The target is a methyltransferase domain-containing protein from Aquimarina.

Target sequence: MTCSLCKSANTHLFYSSKKRSYSQCETCGVIFLHPEFYLNTTAEKERYDKHSDDIEDEGYQNFVTPLINAVVKNYSVKSHGLDYGCGKTAIVQYLLQKKGYQVAGFDPIYAPSTEVFSNTYDFITCCEVAEHFYFPLQEFKRLHQLLLPGGTLLLKTYLYDHTINFSNWWYKNDPTHVIFYTHESLTFIKEHIGFNTLQIFDDYTLFKV

Starting binder sequence: MKEFELSKDAYEKFKTEEEFEKYLKEIFEEAEKAVENGIKVDFVEFTLKYGGKGYMVYLWQDDDDDLKMHVRKI

The two are predicted to dock like this:
């Protein structure tokens, strides 16, 4: 089984059930869903369409607040941002715009305009998106190329580590989650893509060009 | 296939943690009845509010088709 991140064949079966099978890469440390279990495009969109449309939902606003605060801490309102994988409600884009930032949104389903890729940005937010990447190296390469020198990628995704019982981990039960990152795999991304800085916080990960 | 939908609305006026926990139990029991009636619970998520804080709730059937719930503060 070939790793979906680094393409190494040095992988082992990590977890298997009657529903899905997952392998772990020994080279880069990711856990990935076997491709035979990927949802087709129609089924994937149907699951995304079930997400809440209520942009004023204070619960979900609180969930993304650490990422909003990271932007505010590192960038003035003169900076330009991209919300990559902004979803149906574009809540991160909305909250940053409410704070006076100029932030574009991109989502392959809900905001598919590729005009955003003709620009470069001081920061990019990628909130609850990277676990859906079928081709994560291509995605991280694109994100790196869209950033200005000294620019920042702010990534929010749940990381796997050995303290988590994968069989009981709620996060794997979303059928659209095809890859689970680790500290090791984030380090691999930093080095392979060529980010200068990687910082892993409790609530988000920061890559800097 | 018919999917589970919560029949109760989120309610921010819980006075105690015991009342909040009782509400979570009622949601789980409602989902259990739905499963017994052939309704699938295939990773359902929703938010609740209590004490000015948000909570994310997840419901799913595990690999043995047993109903599970996970609640986290957000």
């Amino acid at each position: 089984m070939t790793c979906s991140l680094c393409k190494s064949a040095n992988t082992h079966l990590f977890y298997s059930s009657k529903k899905r099978s997952y392998s772990q890469c020994e080279t880069c440390g990711v856990i990935f869903l076997h491709p035979e279990f990927y949802l087709n495009t129609t089924a994937e969109k149907e699951r995304y369409d079930k997400h809440s449309d209520d942009i004023e939902d204070e619960g979900y606003q609180n969930f993304v607040t650490p990422l909003i605060n990271a932007v505010v801490k590192n960038y003035s309102v003169k900076s330009h941002g991209l919300d990559y994988g902004c979803g149906k409600t574009a809540i991160v884009q909305y909250l940053l715009q409410k704070k006076g930032y100029q932030v574009a949104g991109f989502d392959p389903i809900y905001a598919p305009s590729t005009e955003v890729f003709s620009n470069t940005y001081d920061f990019i937010t990628c909130c609850e998106v990277a676990e859906h990447f079928y081709f994560p190296l291509q995605e991280f390469k694109r994100l790196h190329q869209l950033l200005l020198p000294g620019g920042t990628l702010l990534l929010k995704t749940y990381l796997y580590d050995h303290t988590i019982n994968f069989s009981n981990w709620w996060y794997k039960n979303d059928p659209t989650h095809v890859i689970f990152y680790t500290h090791e795999s984030l380090t691999f991304i930093k080095e392979h893509i060529g980010f200068n800085t990687l910082q892993i916080f409790d609530d988000y990960t920061l890559f800097k060009v | 296939m018919k999917e589970f939908e919560l029949s109760k609305d989120a309610y921010e006026k819980f006075k105690t943690e015991e009342e909040f926990e009782k509400y979570l139990k009622e949601i789980f029991e409602e989902a259990e009845k739905a499963v017994e009636n052939g309704i699938k619970v295939d990773f359902v998520e929703f938010t609740l509010k209590y004490g000015g804080k948000g909570y994310m709730v997840y419901l799913w059937q595990d690999d043995d088709d047993d109903l599970k719930m996970h609640v986290r503060k957000i």

Every structure and outcome described here comes from computational prediction, and no affinity has been measured.

## Step 1: I74Q

For I74Q, the prediction is essentially no change from the starting design, our first template. Ile74, at the binder's C-terminus, rests against Gly59 and Phe63 in a target helix. Glutamine keeps Gly59 but exchanges Phe63 for packing and a backbone hydrogen bond with target Tyr60. Gain and loss appear to cancel, and Ile74 stays.

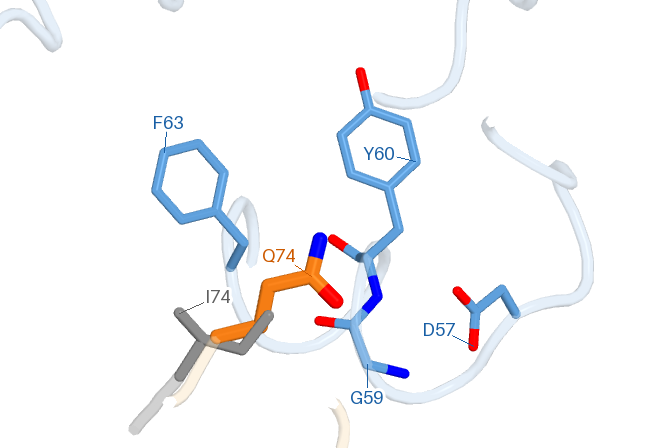
I74Q near target Asp57, Gly59, Tyr60 and Phe63, with the old side chain gray, the new one orange and target residues blue. In every panel, a dashed line is a polar contact in that particular model; the discussion ignores those that don't recur across predictions.

## Step 2: Y58E and D65Y

The Y58E/D65Y variant is predicted to bind more weakly than the template. Binder Tyr58, in the third strand, packs against target Trp170, while binder Asp65 forms a salt bridge with target Lys18. The substitutions remove both an aromatic ring and a complementary charge. The variant cannot be placed reliably on the target, and either loss could be responsible. Neither substitution is kept.

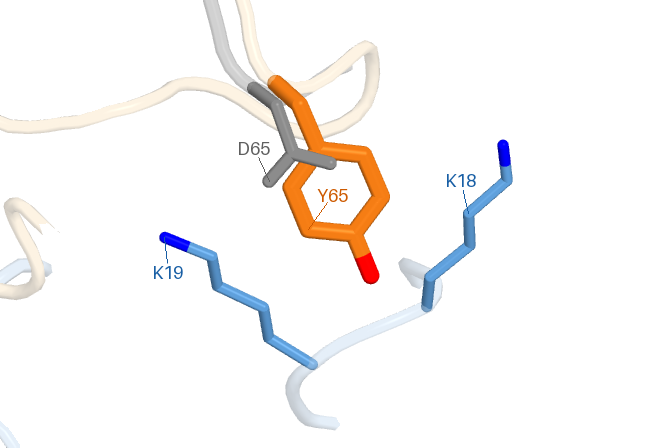
D65Y with target Lys18 and Lys19.

## Step 3: H70N and R72K

Predicted binding with H70N and R72K worsens. Both positions lie in the binder's fourth strand and touch target Trp170. His70 also hydrogen-bonds to it, and Arg72 reaches target Phe63 and Tyr158. Asparagine and lysine offer less flat surface to aromatic neighbors, which may matter, but the variant's binding geometry is too uncertain to tell. The template stands.

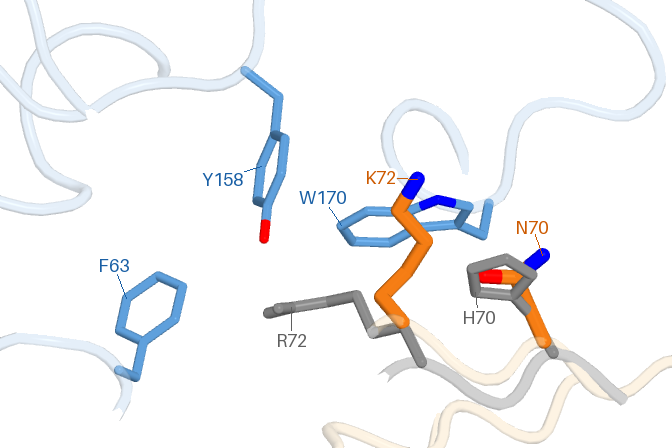
R72K and H70N with target Phe63, Tyr158 and Trp170.

## Step 4: D42T and R72E

Consider D42T with R72E, a pair that greatly improves predicted binding. In a binder loop, Asp42 gives up its salt bridge and backbone hydrogen bond to target Arg47, and threonine packs against Arg47 and Pro175 instead. Glu72 lies against target Tyr158 and Trp170, without arginine's Phe63 contact or hydrogen bond to Tyr158.

Elsewhere, binder Thr47 meets target Gly59, binder Met56 meets target Tyr60, and binder Asp63 pairs with target Lys172, while binder Glu3 loses its bridge to target Lys50. The benefit may come from this broader adjustment and cannot be assigned to either substitution alone. Both enter the template.

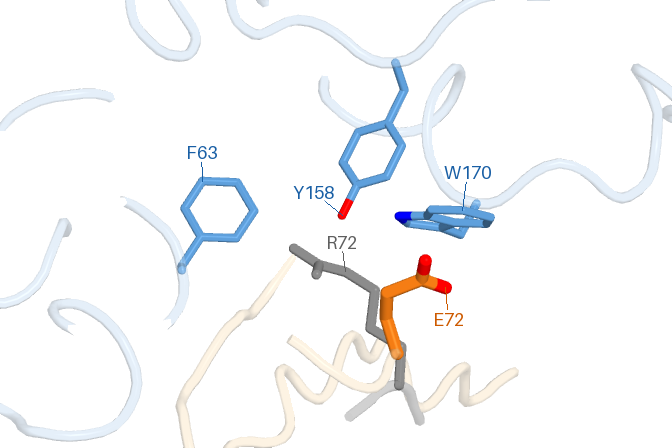
R72E with target Phe63, Tyr158 and Trp170.

## Step 5: F43H

For F43H, the prediction is a large regression from the template. Phe43, in a binder loop, packs against target Trp170, Asn173 and Asp174, and its backbone hydrogen-bonds to target Arg47. Histidine preserves all of this except the Trp170 contact. The smaller, more polar ring probably covers the tryptophan poorly, and a new salt bridge from binder Glu3 to target Arg47 does not compensate. Phe43 stays.

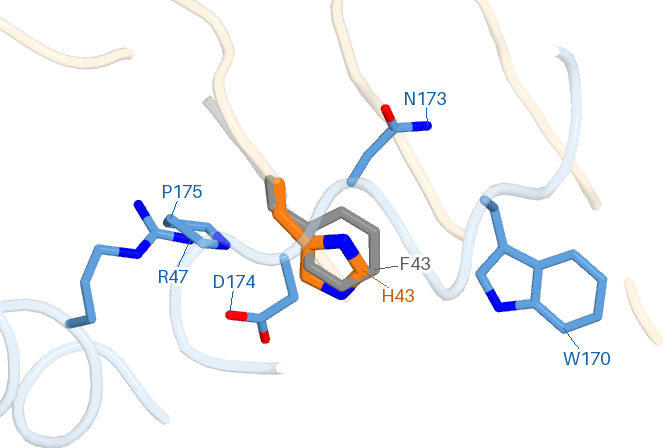
F43H with target Arg47, Trp170, Asn173, Asp174 and Pro175.

## Step 6: I74V

The I74V variant is expected to bind more strongly than the template. Valine, one carbon shorter, keeps the contact with target Phe63 and touches Asn62 in place of Gly59. A compact nonpolar side chain may sit more comfortably against this part of the helix. Val74 is carried forward.

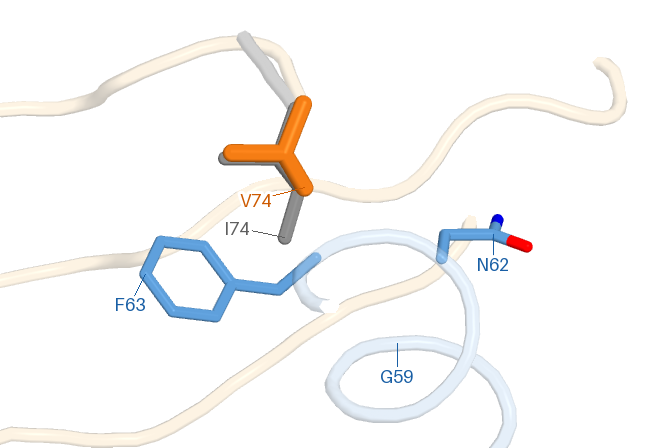
I74V with target Gly59, Asn62 and Phe63.

## Step 7: F43Y and D63S

Predicted binding with F43Y and D63S worsens sharply. Tyrosine adds a hydroxyl to the ring that packs against target Trp170. Serine shortens and neutralizes binder Asp63, a loop residue that hydrogen-bonds to target Tyr15 and Ser17 and pairs with Lys172. Crowding at the first site or lost polar bonds at the second could explain the result, but no dependable model of the complex emerges. Both substitutions are dropped.

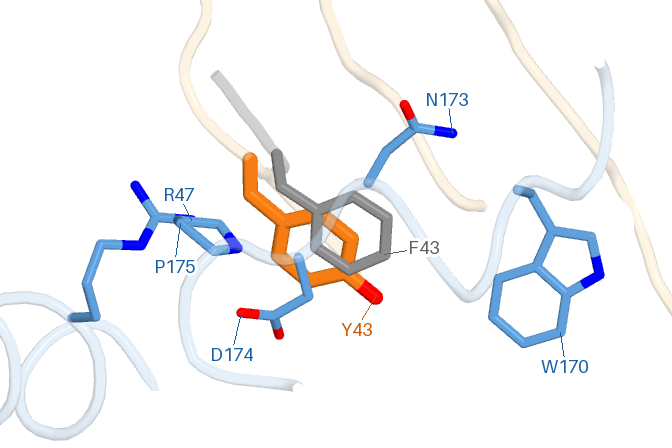
F43Y, with the variant laid onto the earlier design's pose, beside target Arg47, Trp170, Asn173, Asp174 and Pro175.

## Step 8: T47S

Consider T47S, which improves modelled binding. Thr47, in the binder's second strand, hydrogen-bonds to target Asp57 and packs against target Gly59 and Tyr60. Serine retains these contacts and adds a hydrogen bond to the backbone of that tyrosine. Removing the methyl group plausibly lets the hydroxyl approach the helix more closely. Although binder Thr42 slips off target Arg47 and binder His70 loses its hydrogen bond to target Trp170, Ser47 joins the template.

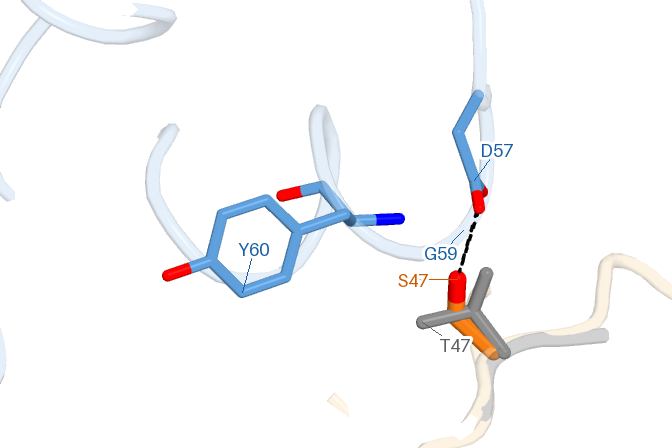
T47S with target Asp57, Gly59 and Tyr60.

## Step 9: E3N and V74E

For E3N with V74E, the prediction is a large regression. Binder Glu3 only grazes target Lys50, and asparagine finds no lasting partner. Glu74 keeps target Phe63 but loses Asn62, placing a charge beside a nonpolar ring. Some polar contacts form elsewhere, but binder Phe43 loses its backbone bond to target Arg47, and packing against target Tyr60 and Trp170 diminishes. The charge at position 74 is a plausible cause, though untested alone. The template is unchanged.

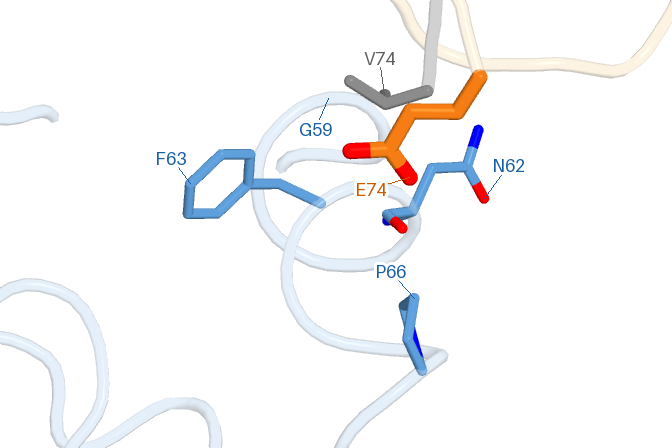
V74E with target Gly59, Asn62, Phe63 and Pro66.

## Step 10: E12K and W60Y

The E12K/W60Y variant is predicted to bind more strongly than the template. Binder position 12, in the first strand, has no persistent target contact with either side chain. At binder position 60, in the third strand, tyrosine packs against target Trp170 and Asn173 as tryptophan does.

These local contacts do not explain the gain. Elsewhere, salt bridges form from binder Glu3 to target Arg47 and from binder Lys13 to target Glu58, and binder Thr42 returns to Arg47. A smaller ring or the altered charge may help the binder settle. Both substitutions are retained.

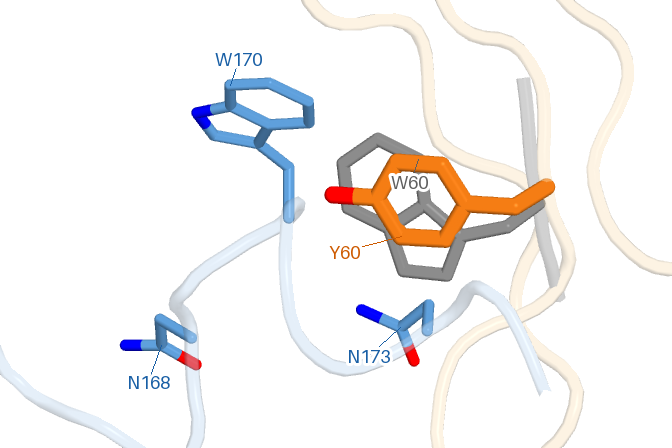
W60Y with target Asn168, Trp170 and Asn173.

## Step 11: F43N and E72W

Modelled binding with F43N and E72W worsens greatly. Binder Asn43 hydrogen-bonds to target Arg47 and Asp174 but abandons Trp170 and Asn173. Binder Trp72 keeps its position's contact with Trp170 and adds a hydrogen bond to target Tyr158. The result echoes F43H, suggesting that polar bonds cannot replace the phenyl ring, although the bulky tryptophan may also contribute. Neither is adopted.

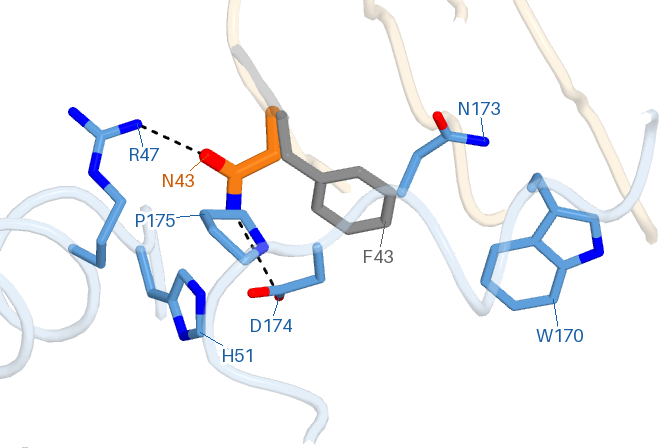
F43N with target Arg47, His51, Trp170, Asn173, Asp174 and Pro175.

## Step 12: K49R

Consider K49R, which leaves predicted binding about where it is. Lys49, in the binder's second strand, packs against target Glu58 and forms a salt bridge with it. Arginine does the same and adds a hydrogen bond to target Asn62. Either positive side chain seems adequate, so Lys49 remains.

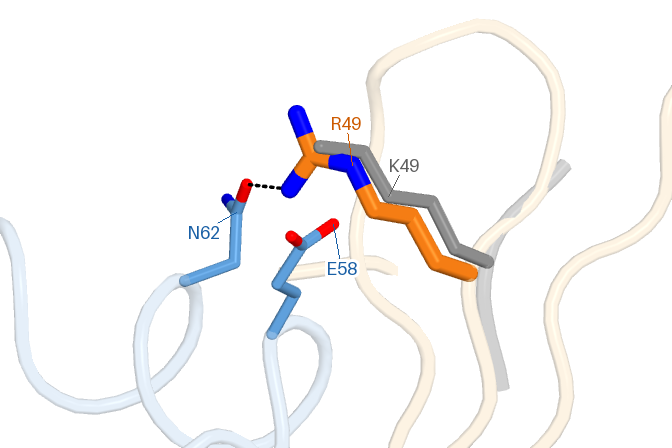
K49R with target Glu58 and Asn62.

## Step 13: Y11W

For Y11W, the prediction is no appreciable change. Tyr11, in a binder loop, lies against target Asp57 and Glu58. Tryptophan extends the contact to Glu56 and Asp54, hydrogen-bonding to the latter. Covering more of this acidic surface may cost as much in displaced water as it returns. The template keeps Tyr11.

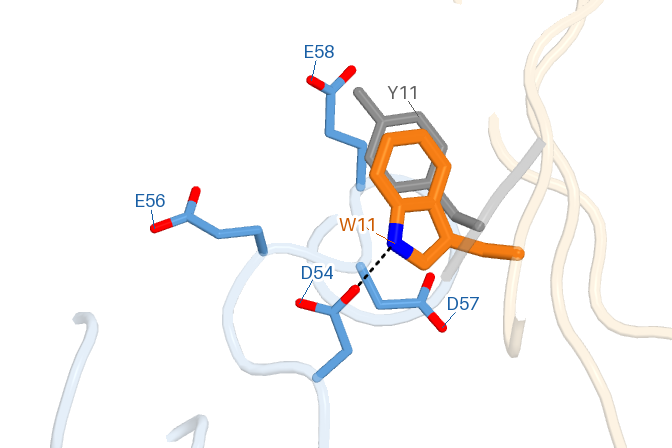
Y11W with target Asp54, Glu56, Asp57 and Glu58.

## Step 14: E72R

The E72R variant is expected to bind on par with the template. Restoring the original arginine preserves packing on target Trp170 and adds packing and a hydrogen bond with Tyr158, while binder His70 loses the hydrogen bond to Trp170 that it has in this template. Charge at position 72 thus seems to matter little here, hinting that D42T supplies much of the gain in step 4. Glu72 stays.

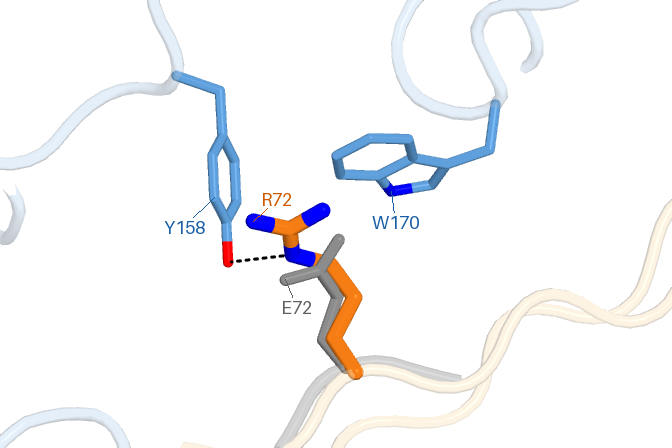
E72R with target Tyr158 and Trp170.

## Step 15: Y60I

Predicted binding with Y60I worsens markedly. Isoleucine at binder position 60 still touches target Trp170 and Asn173, but a branched side chain probably cannot match the flat face of tyrosine or tryptophan. Contacts also shift around target Arg47, which gains packing from binder Phe43 but loses binder Glu3 and Thr42. The substitution is rejected.

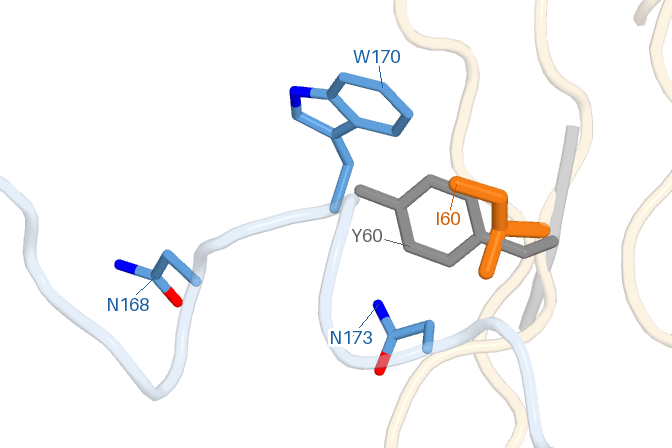
Y60I with target Asn168, Trp170 and Asn173.

## What the predictions favor

The best design is the template from step 10, carrying E12K, D42T, T47S, W60Y, R72E and I74V. Its interface is modelled with confidence, and its predicted binding is far better than the starting design's.

Final binder sequence: MKEFELSKDAYKKFKTEEEFEKYLKEIFEEAEKAVENGIKVTFVEFSLKYGGKGYMVYLYQDDDDDLKMHVEKV

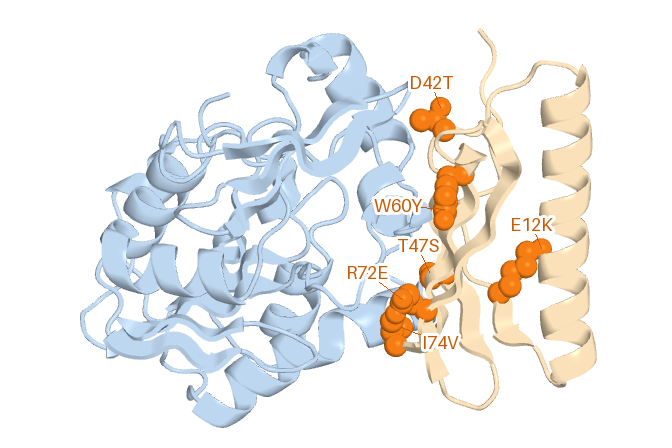
The whole final complex, with the target pale blue, the binder pale orange and side chains that differ from the start as orange spheres.

The predictions favor aromatic packing around target Trp170, supplied by binder Phe43, Tyr58, Tyr60 and His70. The clearest evidence is for phenylalanine at 43 and an aromatic ring at 60, with threonine at 42 a likely asset nearby. Against the target helix bearing Gly59 through Phe63, they favor small binder side chains: serine at 47 for hydrogen bonding and valine at 74 for packing.

Complementary charges surround these patches. Binder Asp63 and Asp65 face target Lys172, Lys18 and Lys19, and binder Lys13 and Lys49 face target Glu58, although none of these charges is removed in isolation. Binder positions 11, 49 and 72 tolerate alternatives, but added contacts there bring no predicted benefit. The substitutions to avoid are a polar replacement for Phe43, an aliphatic one for binder Tyr60 and, less certainly, a negative charge at 74 or the loss of the binder's aspartates at 63 and 65.